# Substitutions in a nanobody designed against an anti-sigma-factor antagonist

The target was an anti-sigma-factor antagonist, possibly a single domain of it.

Target sequence: MSNALHSPLPQKAIVTVTEGLLAQGLSGLRWQLRDLVMDGAYLVVIDVSEVDQISSNLLAALLDTHRVCRRRGGGVVIRHANRKTTELLRRTGLDRVFAVEPAA

Starting nanobody (numbered sequentially, not by an antibody scheme): EVQLVESGGGLVQPGGSLTLSCAASGSTSSIRPMAWYRQAPGKKRELVAGISRSGNKYYMDSVKGRFTISRDNAKNSVYLQMNSLRAEDTAVYYCAAGQLKGYELLNYWGQGTLVTVSS

Modelled complex:
């Protein structure tokens, strides 16, 4: 007997953003994020340890993901934010929206 | 592990059609998005079309109206119907899939299938 109704939906997903991924354009990352949230992810951790600078287009995609996750009691966490990323989040006010884990 | 195997590539005249297929095997639970990328010699790999686990689709602008992506979740397979082919569609086409294992989203790639559009 299949238990498809009891299959766990991912509550948490960790997405590592690499310079290679960004070099292929944001469409692939947007596609992965849309897939996760359309299927019910609550908490999406975006690991930016390998990225020097985050674009405003990426932040917009993350904000859209955050809004869907918030309806479920979760949200987006930006992990390993460097100084440039932290400053961008402060200037845009998004440090009050996302949970931000700075680089050590 | 997930293995992706593409098929359906070949030589076709401009204006012709091909259907690419990709089957995932191995530990295929939790496969999420599936997509087709292509890479022509000397160019960067580019996303051609993608399809989510729930059926939402994406196409690059130059293929909209000519290409159709579809998937069969029961078979863990994805298909690309390519119509009105042009010389600039010549490339190696790669199947890609994202899998959520534990908390990490992992990406898998096939070995590619060559599509040549030439008279």
């Amino acid at each position: 007997m299949s238990n498809a109704l009891h299959s766990p939906l991912p509550q948490k997903a960790i997405v590592t953003v690499t310079e290679g991924l960004l070099a292929q354009g944001l469409s692939g990352l947007r596609w992965q994020l849309r897939d996760l949230v359309m299927d019910g992810a609550y908490l999406v951790v975006i690991d930016v340890s390998e990225v020097d600078q985050i674009s405003s287009n990426l932040l917009a995609a993350l904000l859209d993901t955050h809004r869907v996750c918030r309806r479920r009691g979760g949200g987006v966490v930006i992990r390993h934010a460097n100084r440039k990323t932290t400053e961008l989040l402060r200037r845009t006010g998004l440090d009050r929206v996302f949970a931000v884990e700075p680089a050590a | 592990e997930v293995q992706l195997v593409e098929s359906g590539g070949g030589l076709v005249q401009p204006g012709g059609s091909l259907t690419l297929s990709c089957a995932a095997s191995g530990s295929t639970s939790s496969i999420r998005p599936m997509a087709w990328y292509r890479q022509a010699p000397g160019k960067k790999r580019e996303l051609v079309a993608g399809i989510s686990r729930s059926g939402n689709k994406y196409y690059m602008d130059s293929v909209k109206g000519r290409f159709t992506i579809s998937r069969d979740n029961a078979k863990n397979s994805v298909y690309l119907q390519m119509n009105s082919l042009r010389a600039e569609d010549t490339a190696v086409y790669y199947c890609a899939a994202g899998q959520l294992k534990g908390y990490e989203l992992l990406n898998y790639w096939g070995q590619g299938t060559l599509v040549t559009v030439s008279s």

All structures and binding outcomes described here were predicted by computation, and none was measured in an assay.

## R53Y and L105F

The first variant combined R53Y in CDR2 with L105F in CDR3. In the starting design, which served as the parent, Arg53 made a backbone hydrogen bond to target Asp35, while Leu105 bonded backbone to backbone with target Ile14 and rested against target Gln32.

The variant underperformed in silico and was set aside. Its binding pose was too uncertain to assign contacts, and the effects of the two aromatic side chains could not be separated.

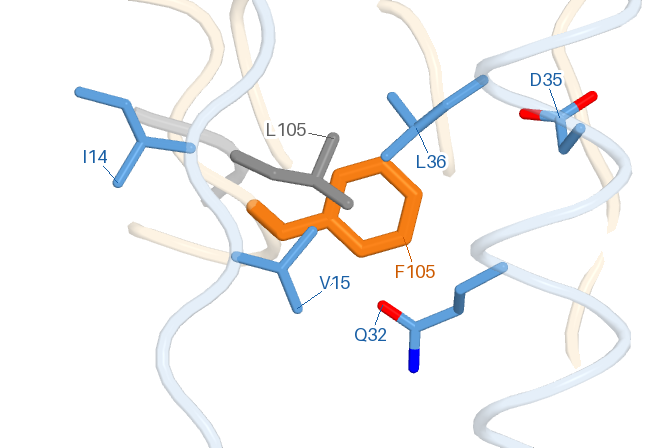
L105F with target Ile14, Val15, Gln32, Asp35 and Leu36, showing the old side chain in gray, the new one in orange and target residues in blue. Here and below, any dashes link polar atoms that lie close in one sampled model; the text counts only contacts that most of the models share.

## Y58V

Y58V placed a short, branched side chain in CDR2, where Tyr58 had packed against target Trp31.

Computed binding went down, and the parent was kept. No reliable pose emerged. In this parent, the broad tyrosine ring may have helped seat the nanobody against the tryptophan.

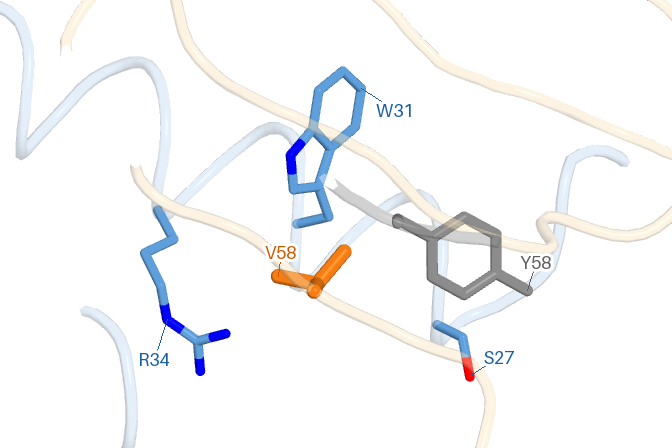
Y58V beside target Ser27, Trp31 and Arg34.

## S52D and L105Q

S52D altered a CDR2 serine that lay against target Asp35. L105Q replaced the CDR3 leucine that touched target Gln32 and paired with the backbone of target Ile14.

Together they were predicted to impair binding, and neither was retained. The complex could not be modelled with confidence. Repulsion between binder Asp52 and target Asp35 was one possible cause, and loss of hydrophobic surface at binder position 105 was another.

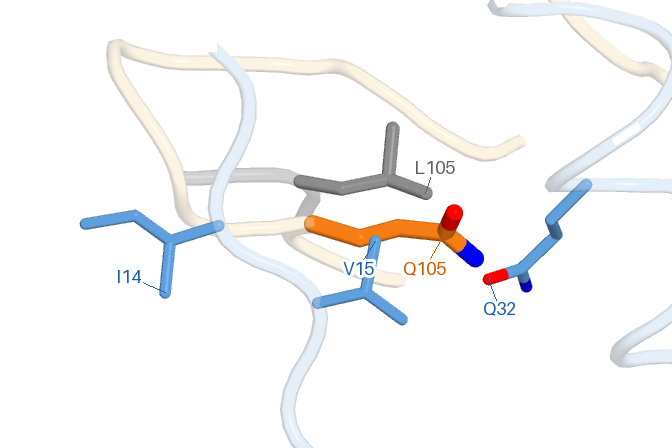
L105Q, with the variant laid onto the parent's pose, near target Ile14, Val15 and Gln32.

## G98S and E104Q

Both G98S and E104Q fell in CDR3. Gly98 had no persistent contact with the target, and Glu104 only grazed target Ile14.

This variant far outperformed the starting design in silico and became the parent. Ser98 hydrogen-bonded to Gln32 on a target helix. Gln104 engaged a target strand, packing against Ile14 and hydrogen-bonding to its backbone and to Thr16. Elsewhere, binder Arg45 met target Gln24, and Leu105 shifted its packing from target Gln32 to Leu36. Binder Leu47 and Ser52 lost their packing against target Ser27 and Asp35, respectively.

Serine supplied a hydroxyl with little bulk, and glutamine, unlike charged glutamate, could donate side-chain hydrogen bonds. Either or both may have anchored the loop, but neither was tested alone.

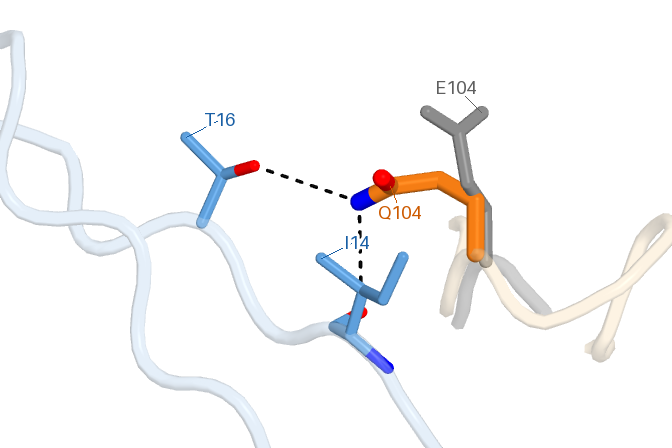
E104Q alongside target Ile14 and Thr16.

## Y58V and S98T

Y58V was next paired with S98T. In the parent, Tyr58 leaned on target Trp31 and Ser98 hydrogen-bonded to target Gln32.

The modelled interaction became much weaker, so the parent stood. Val58 still touched target Trp31, Thr98 kept the bond to target Gln32, and binder Leu47 regained contact with target Ser27. The contacts therefore did not explain the size of the loss, which could not be assigned to either substitution.

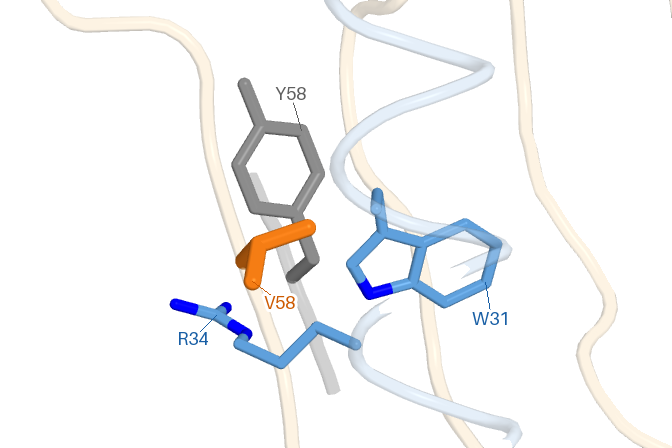
Y58V with target Trp31 and Arg34.

## Y58L

Y58L exchanged the CDR2 tyrosine lying against target Trp31 for leucine.

Computed binding fell, and the substitution was dropped. Leu58 still reached the tryptophan, while binder Leu47 and Leu105 picked up packing against target Ser27 and Gln32, respectively. A flat ring may have suited the indole better than an aliphatic group in this parent.

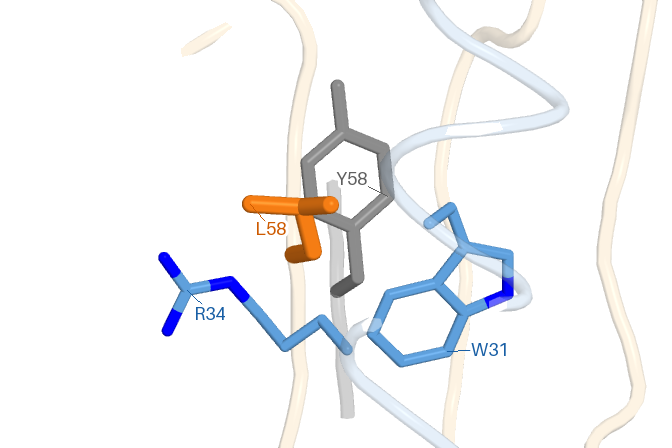
Y58L next to target Trp31 and Arg34.

## S52Y

S52Y introduced an aromatic ring in CDR2, where the parent's serine only brushed target Trp31 and Asp35.

The substitution was predicted to impair binding severely and was not kept. No dependable pose was obtained. With serine already close to the target helix, there may have been too little room for tyrosine.

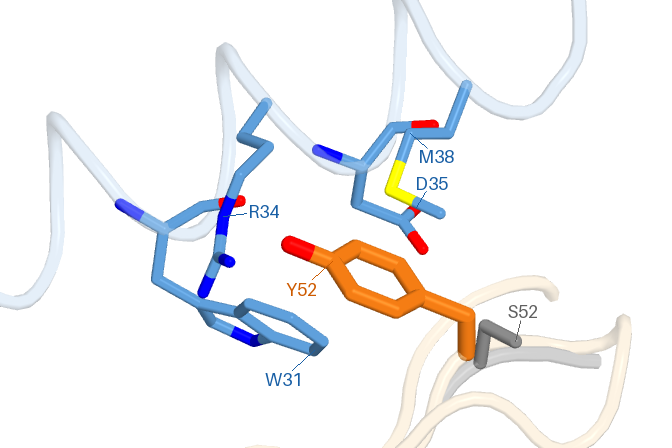
S52Y, with the variant superimposed on the parent's pose, near target Trp31, Arg34, Asp35 and Met38.

## S54R

S54R put arginine in place of a CDR2 serine that made no stable contact with the target.

Computed binding went up, and this variant, which also carried G98S and E104Q, became the parent. Arg54 packed against target Asp39, formed a salt bridge with it and hydrogen-bonded to the backbone of target Met38. The long, positively charged side chain probably spanned a gap to this acidic stretch of helix that serine could not cross.

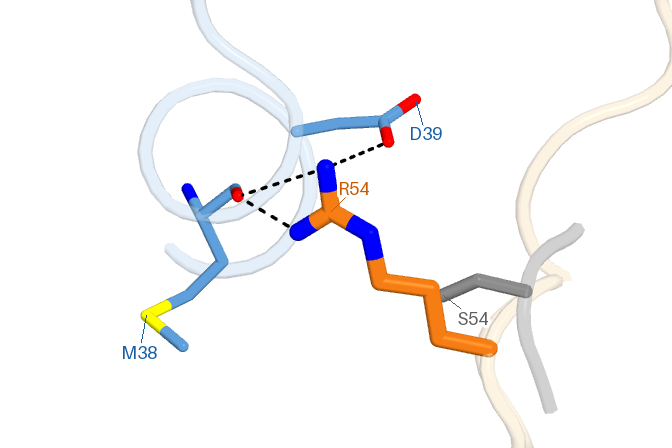
S54R with target Met38 and Asp39.

## Y58V and G102N

This variant joined Y58V to the CDR3 substitution G102N. Tyr58 packed against target Trp31, whereas Gly102 had no lasting target contact.

The pair performed about as well as the parent in silico and was not adopted. Val58 stayed against target Trp31, Asn102 found no steady partner, and binder Trp109 gained contact with target Gln24. The ring at position 58 thus appeared dispensable in this setting, perhaps because Arg54 now helped hold CDR2 in place, although Asn102 could also have contributed.

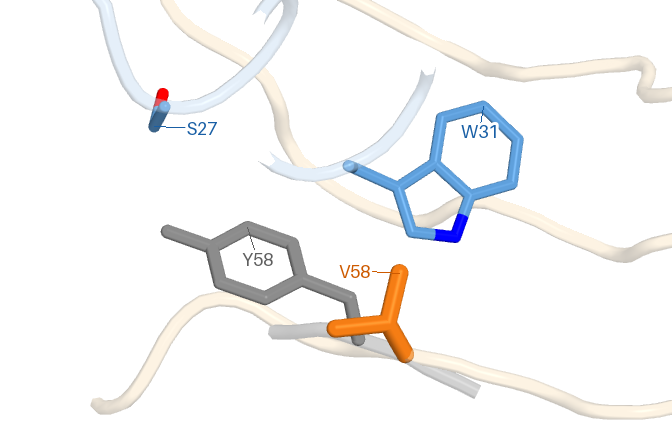
Y58V near target Ser27 and Trp31.

## G102N

G102N was then made alone, again replacing a CDR3 glycine that had no regular contact with the target.

Computed binding was essentially unchanged, and the parent remained. Asn102 did not engage the target, and binder Trp109 again lay against target Gln24 without evident benefit. This suggested that asparagine had not been masking a large cost of Y58V in the preceding variant.

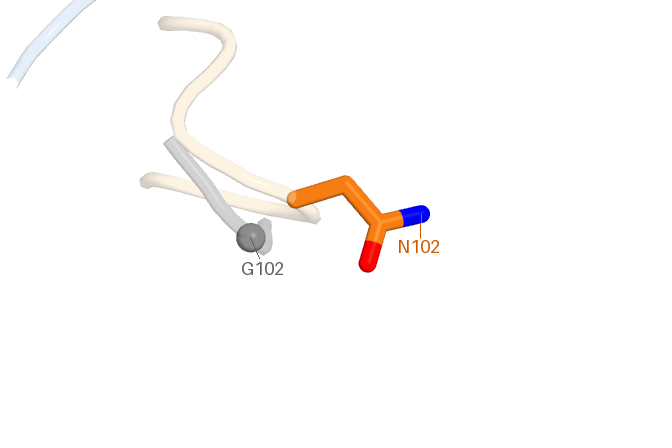
G102N, with no target residue close enough to be drawn.

## K57T

K57T removed a positive charge from CDR2, at a lysine with no consistent target contact.

The modelled interaction was about as strong as before, and lysine was retained. Thr57 also lacked a steady partner, which probably explained why the changes in charge and length mattered little.

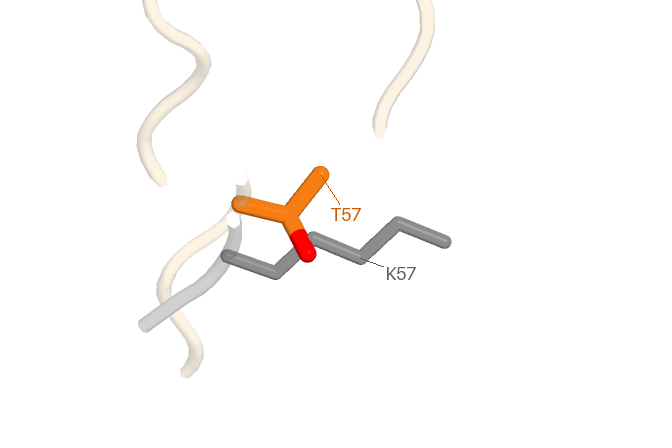
K57T, with no target residue near enough to appear.

## R54K and L105F

R54K replaced the arginine that engaged target Asp39 and the Met38 backbone. L105F enlarged the leucine that packed against target Val15 and Leu36 while pairing with the Ile14 backbone.

Computed binding dropped sharply, and the variant was discarded. Its pose could not be placed reliably. Phenylalanine may have been too bulky for the space between target strand and helix, consistent with the earlier variant containing L105F, but neither variant isolated that substitution.

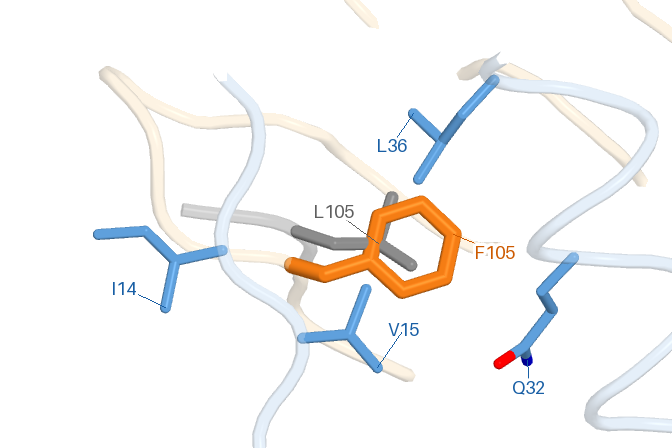
L105F among target Ile14, Val15, Gln32 and Leu36.

## N107D

N107D converted an amide to a carboxylate in CDR3, where Asn107 hydrogen-bonded to target Gln32.

The variant underperformed the parent by a wide margin in silico and was not carried forward. No trustworthy pose was available. Because the two side chains were similar in size, the likelier causes were the loss of a hydrogen-bond donor or the cost of bringing a negative charge into the interface.

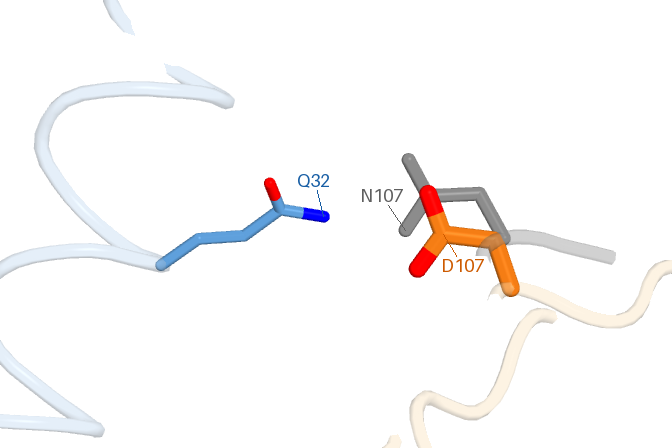
N107D beside target Gln32.

## N56V

N56V put a hydrophobic side chain in place of a CDR2 asparagine that had no sustained target contact.

It was predicted to leave binding about the same, and the parent was kept. Val56 formed no stable contact either, so its nonpolar surface apparently went unused.

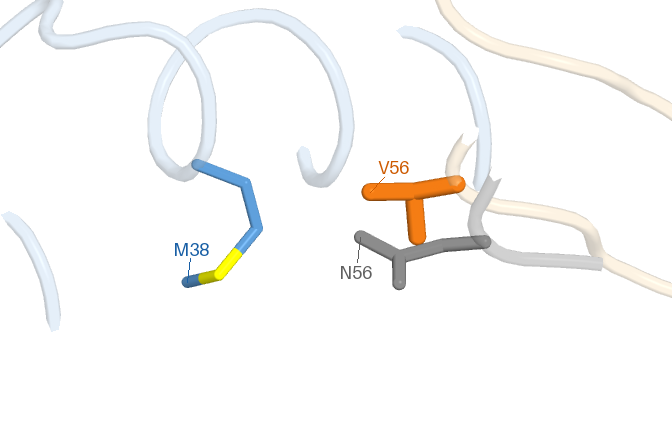
N56V near target Met38.

## Y58H and S98I

Y58H changed the ring that rested on target Trp31, and S98I replaced the serine bonded to target Gln32 with a larger, nonpolar residue.

The modelled interaction weakened greatly, and neither substitution was kept. His58 still packed against target Trp31, while Ile98 touched target Gln32 without a hydrogen bond. Binder Trp109 gained contact with target Gln24, but CDR3 lost the packing of Leu100 against target Leu36, the bond from Gln104 to the target Ile14 backbone and the bond from Asn107 to target Gln32. These losses suggested that isoleucine disturbed the loop, although a contribution from His58 could not be excluded.

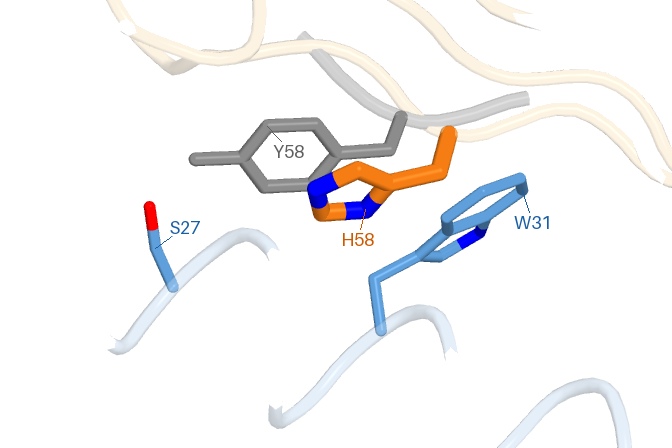
Y58H with target Ser27 and Trp31.

## S98H and Y103L

S98H and Y103L both altered CDR3. Ser98 hydrogen-bonded to target Gln32, and Tyr103 lay against target Lys12 and Ile14 while bonding backbone to backbone with the latter.

The combination was predicted to impair binding heavily, leaving the parent in place. The pose was too doubtful to interpret. Crowding by histidine, loss of the tyrosine ring along the target strand, or both could have been responsible.

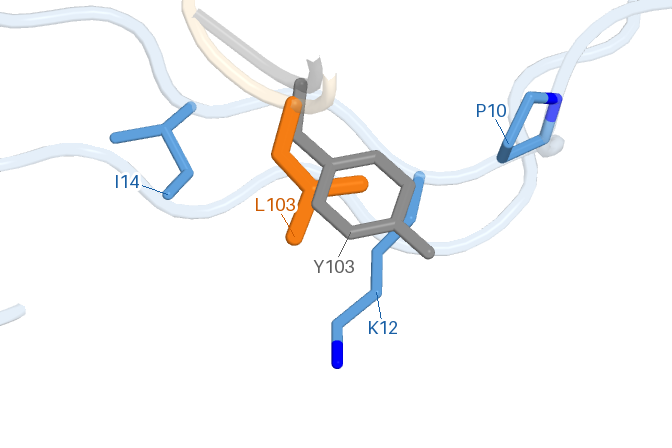
Y103L near target Pro10, Lys12 and Ile14.

## R54K

R54K was made on its own. The parent's Arg54 packed against target Asp39, formed a salt bridge with it and bonded to the target Met38 backbone.

Computed binding held roughly level, and arginine was retained. Lys54 only skimmed target Asp39, and binder Trp109 gained packing against target Gln24. A long, positive side chain near the acidic patch may therefore have mattered more than arginine's particular bonds. The result also pointed to L105F as the likelier cause of the loss when the two were combined.

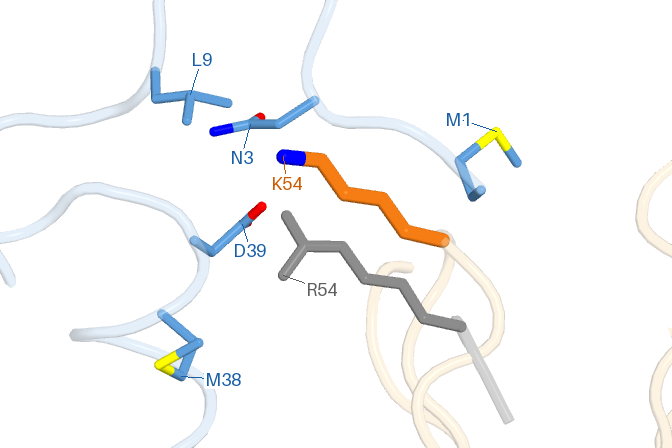
R54K with target Met38 and Asp39, as well as Met1, Asn3 and Leu9.

## S98F

S98F substituted phenylalanine for the CDR3 serine that hydrogen-bonded to target Gln32.

The modelled interaction became far weaker, and the variant was rejected. Phe98 packed against target Gln32, but that glutamine lost its hydrogen bonds to both position 98 and Asn107 of the binder. A bulky group here probably disrupted the neighbouring polar contact as well as removing the hydroxyl, matching the pattern seen with isoleucine.

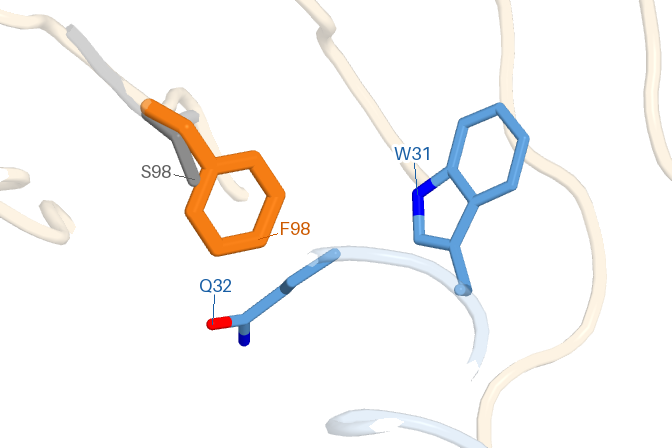
S98F beside target Trp31 and Gln32.

## The final design

The best design overall carried S54R, G98S and E104Q. It far outperformed the starting nanobody in silico, and its interface was predicted with moderate confidence.

Final sequence: EVQLVESGGGLVQPGGSLTLSCAASGSTSSIRPMAWYRQAPGKKRELVAGISRRGNKYYMDSVKGRFTISRDNAKNSVYLQMNSLRAEDTAVYYCAASQLKGYQLLNYWGQGTLVTVSS

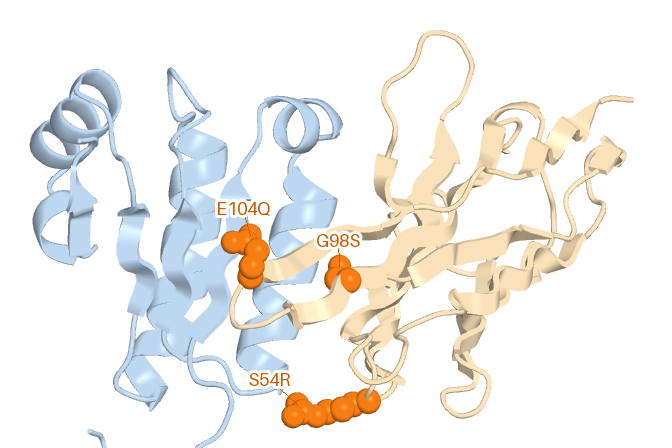
The whole final complex, with the target in pale blue, the binder in pale orange and the side chains introduced by S54R, G98S and E104Q as orange spheres.

## What the predictions favored against this target

The predictions favored a CDR3 that ran along the target strand, with binder Tyr103 and Leu105 pairing with the backbone of target Ile14. Tyr103 also covered target Lys12 and Ile14, Leu105 fitted against target Val15 and Leu36, and Leu100 added packing on target Leu36. The neutral amide of binder Gln104 suited target Ile14 and Thr16, though its predicted benefit was seen only together with Ser98.

On the target helix, Gln32 was best served by a small hydroxyl-bearing residue at binder position 98 and an amide at 107. Target Asp35 and Asp39 were matched by positive charge: binder Arg32 formed salt bridges with both, and position 54, near Asp39, accepted arginine or lysine. Target Trp31 was surrounded by binder Pro33, Ala35, Leu47 and Tyr58. Tyrosine was the safest choice at 58, although valine was tolerated alongside Arg54 and Asn102. Framework Lys44 and Arg45, which were never varied, rested against target Ala23 and Gln24.

The predictions argued against bulk at binder positions 52 and 98 and against an acid at 107. Every variant that replaced Leu105 or Tyr103, or carried threonine at 98, also underperformed in silico, though each included a second substitution. The changes tried at 56, 57 and 102, which lacked steady target contacts, were tolerated but offered no predicted gain.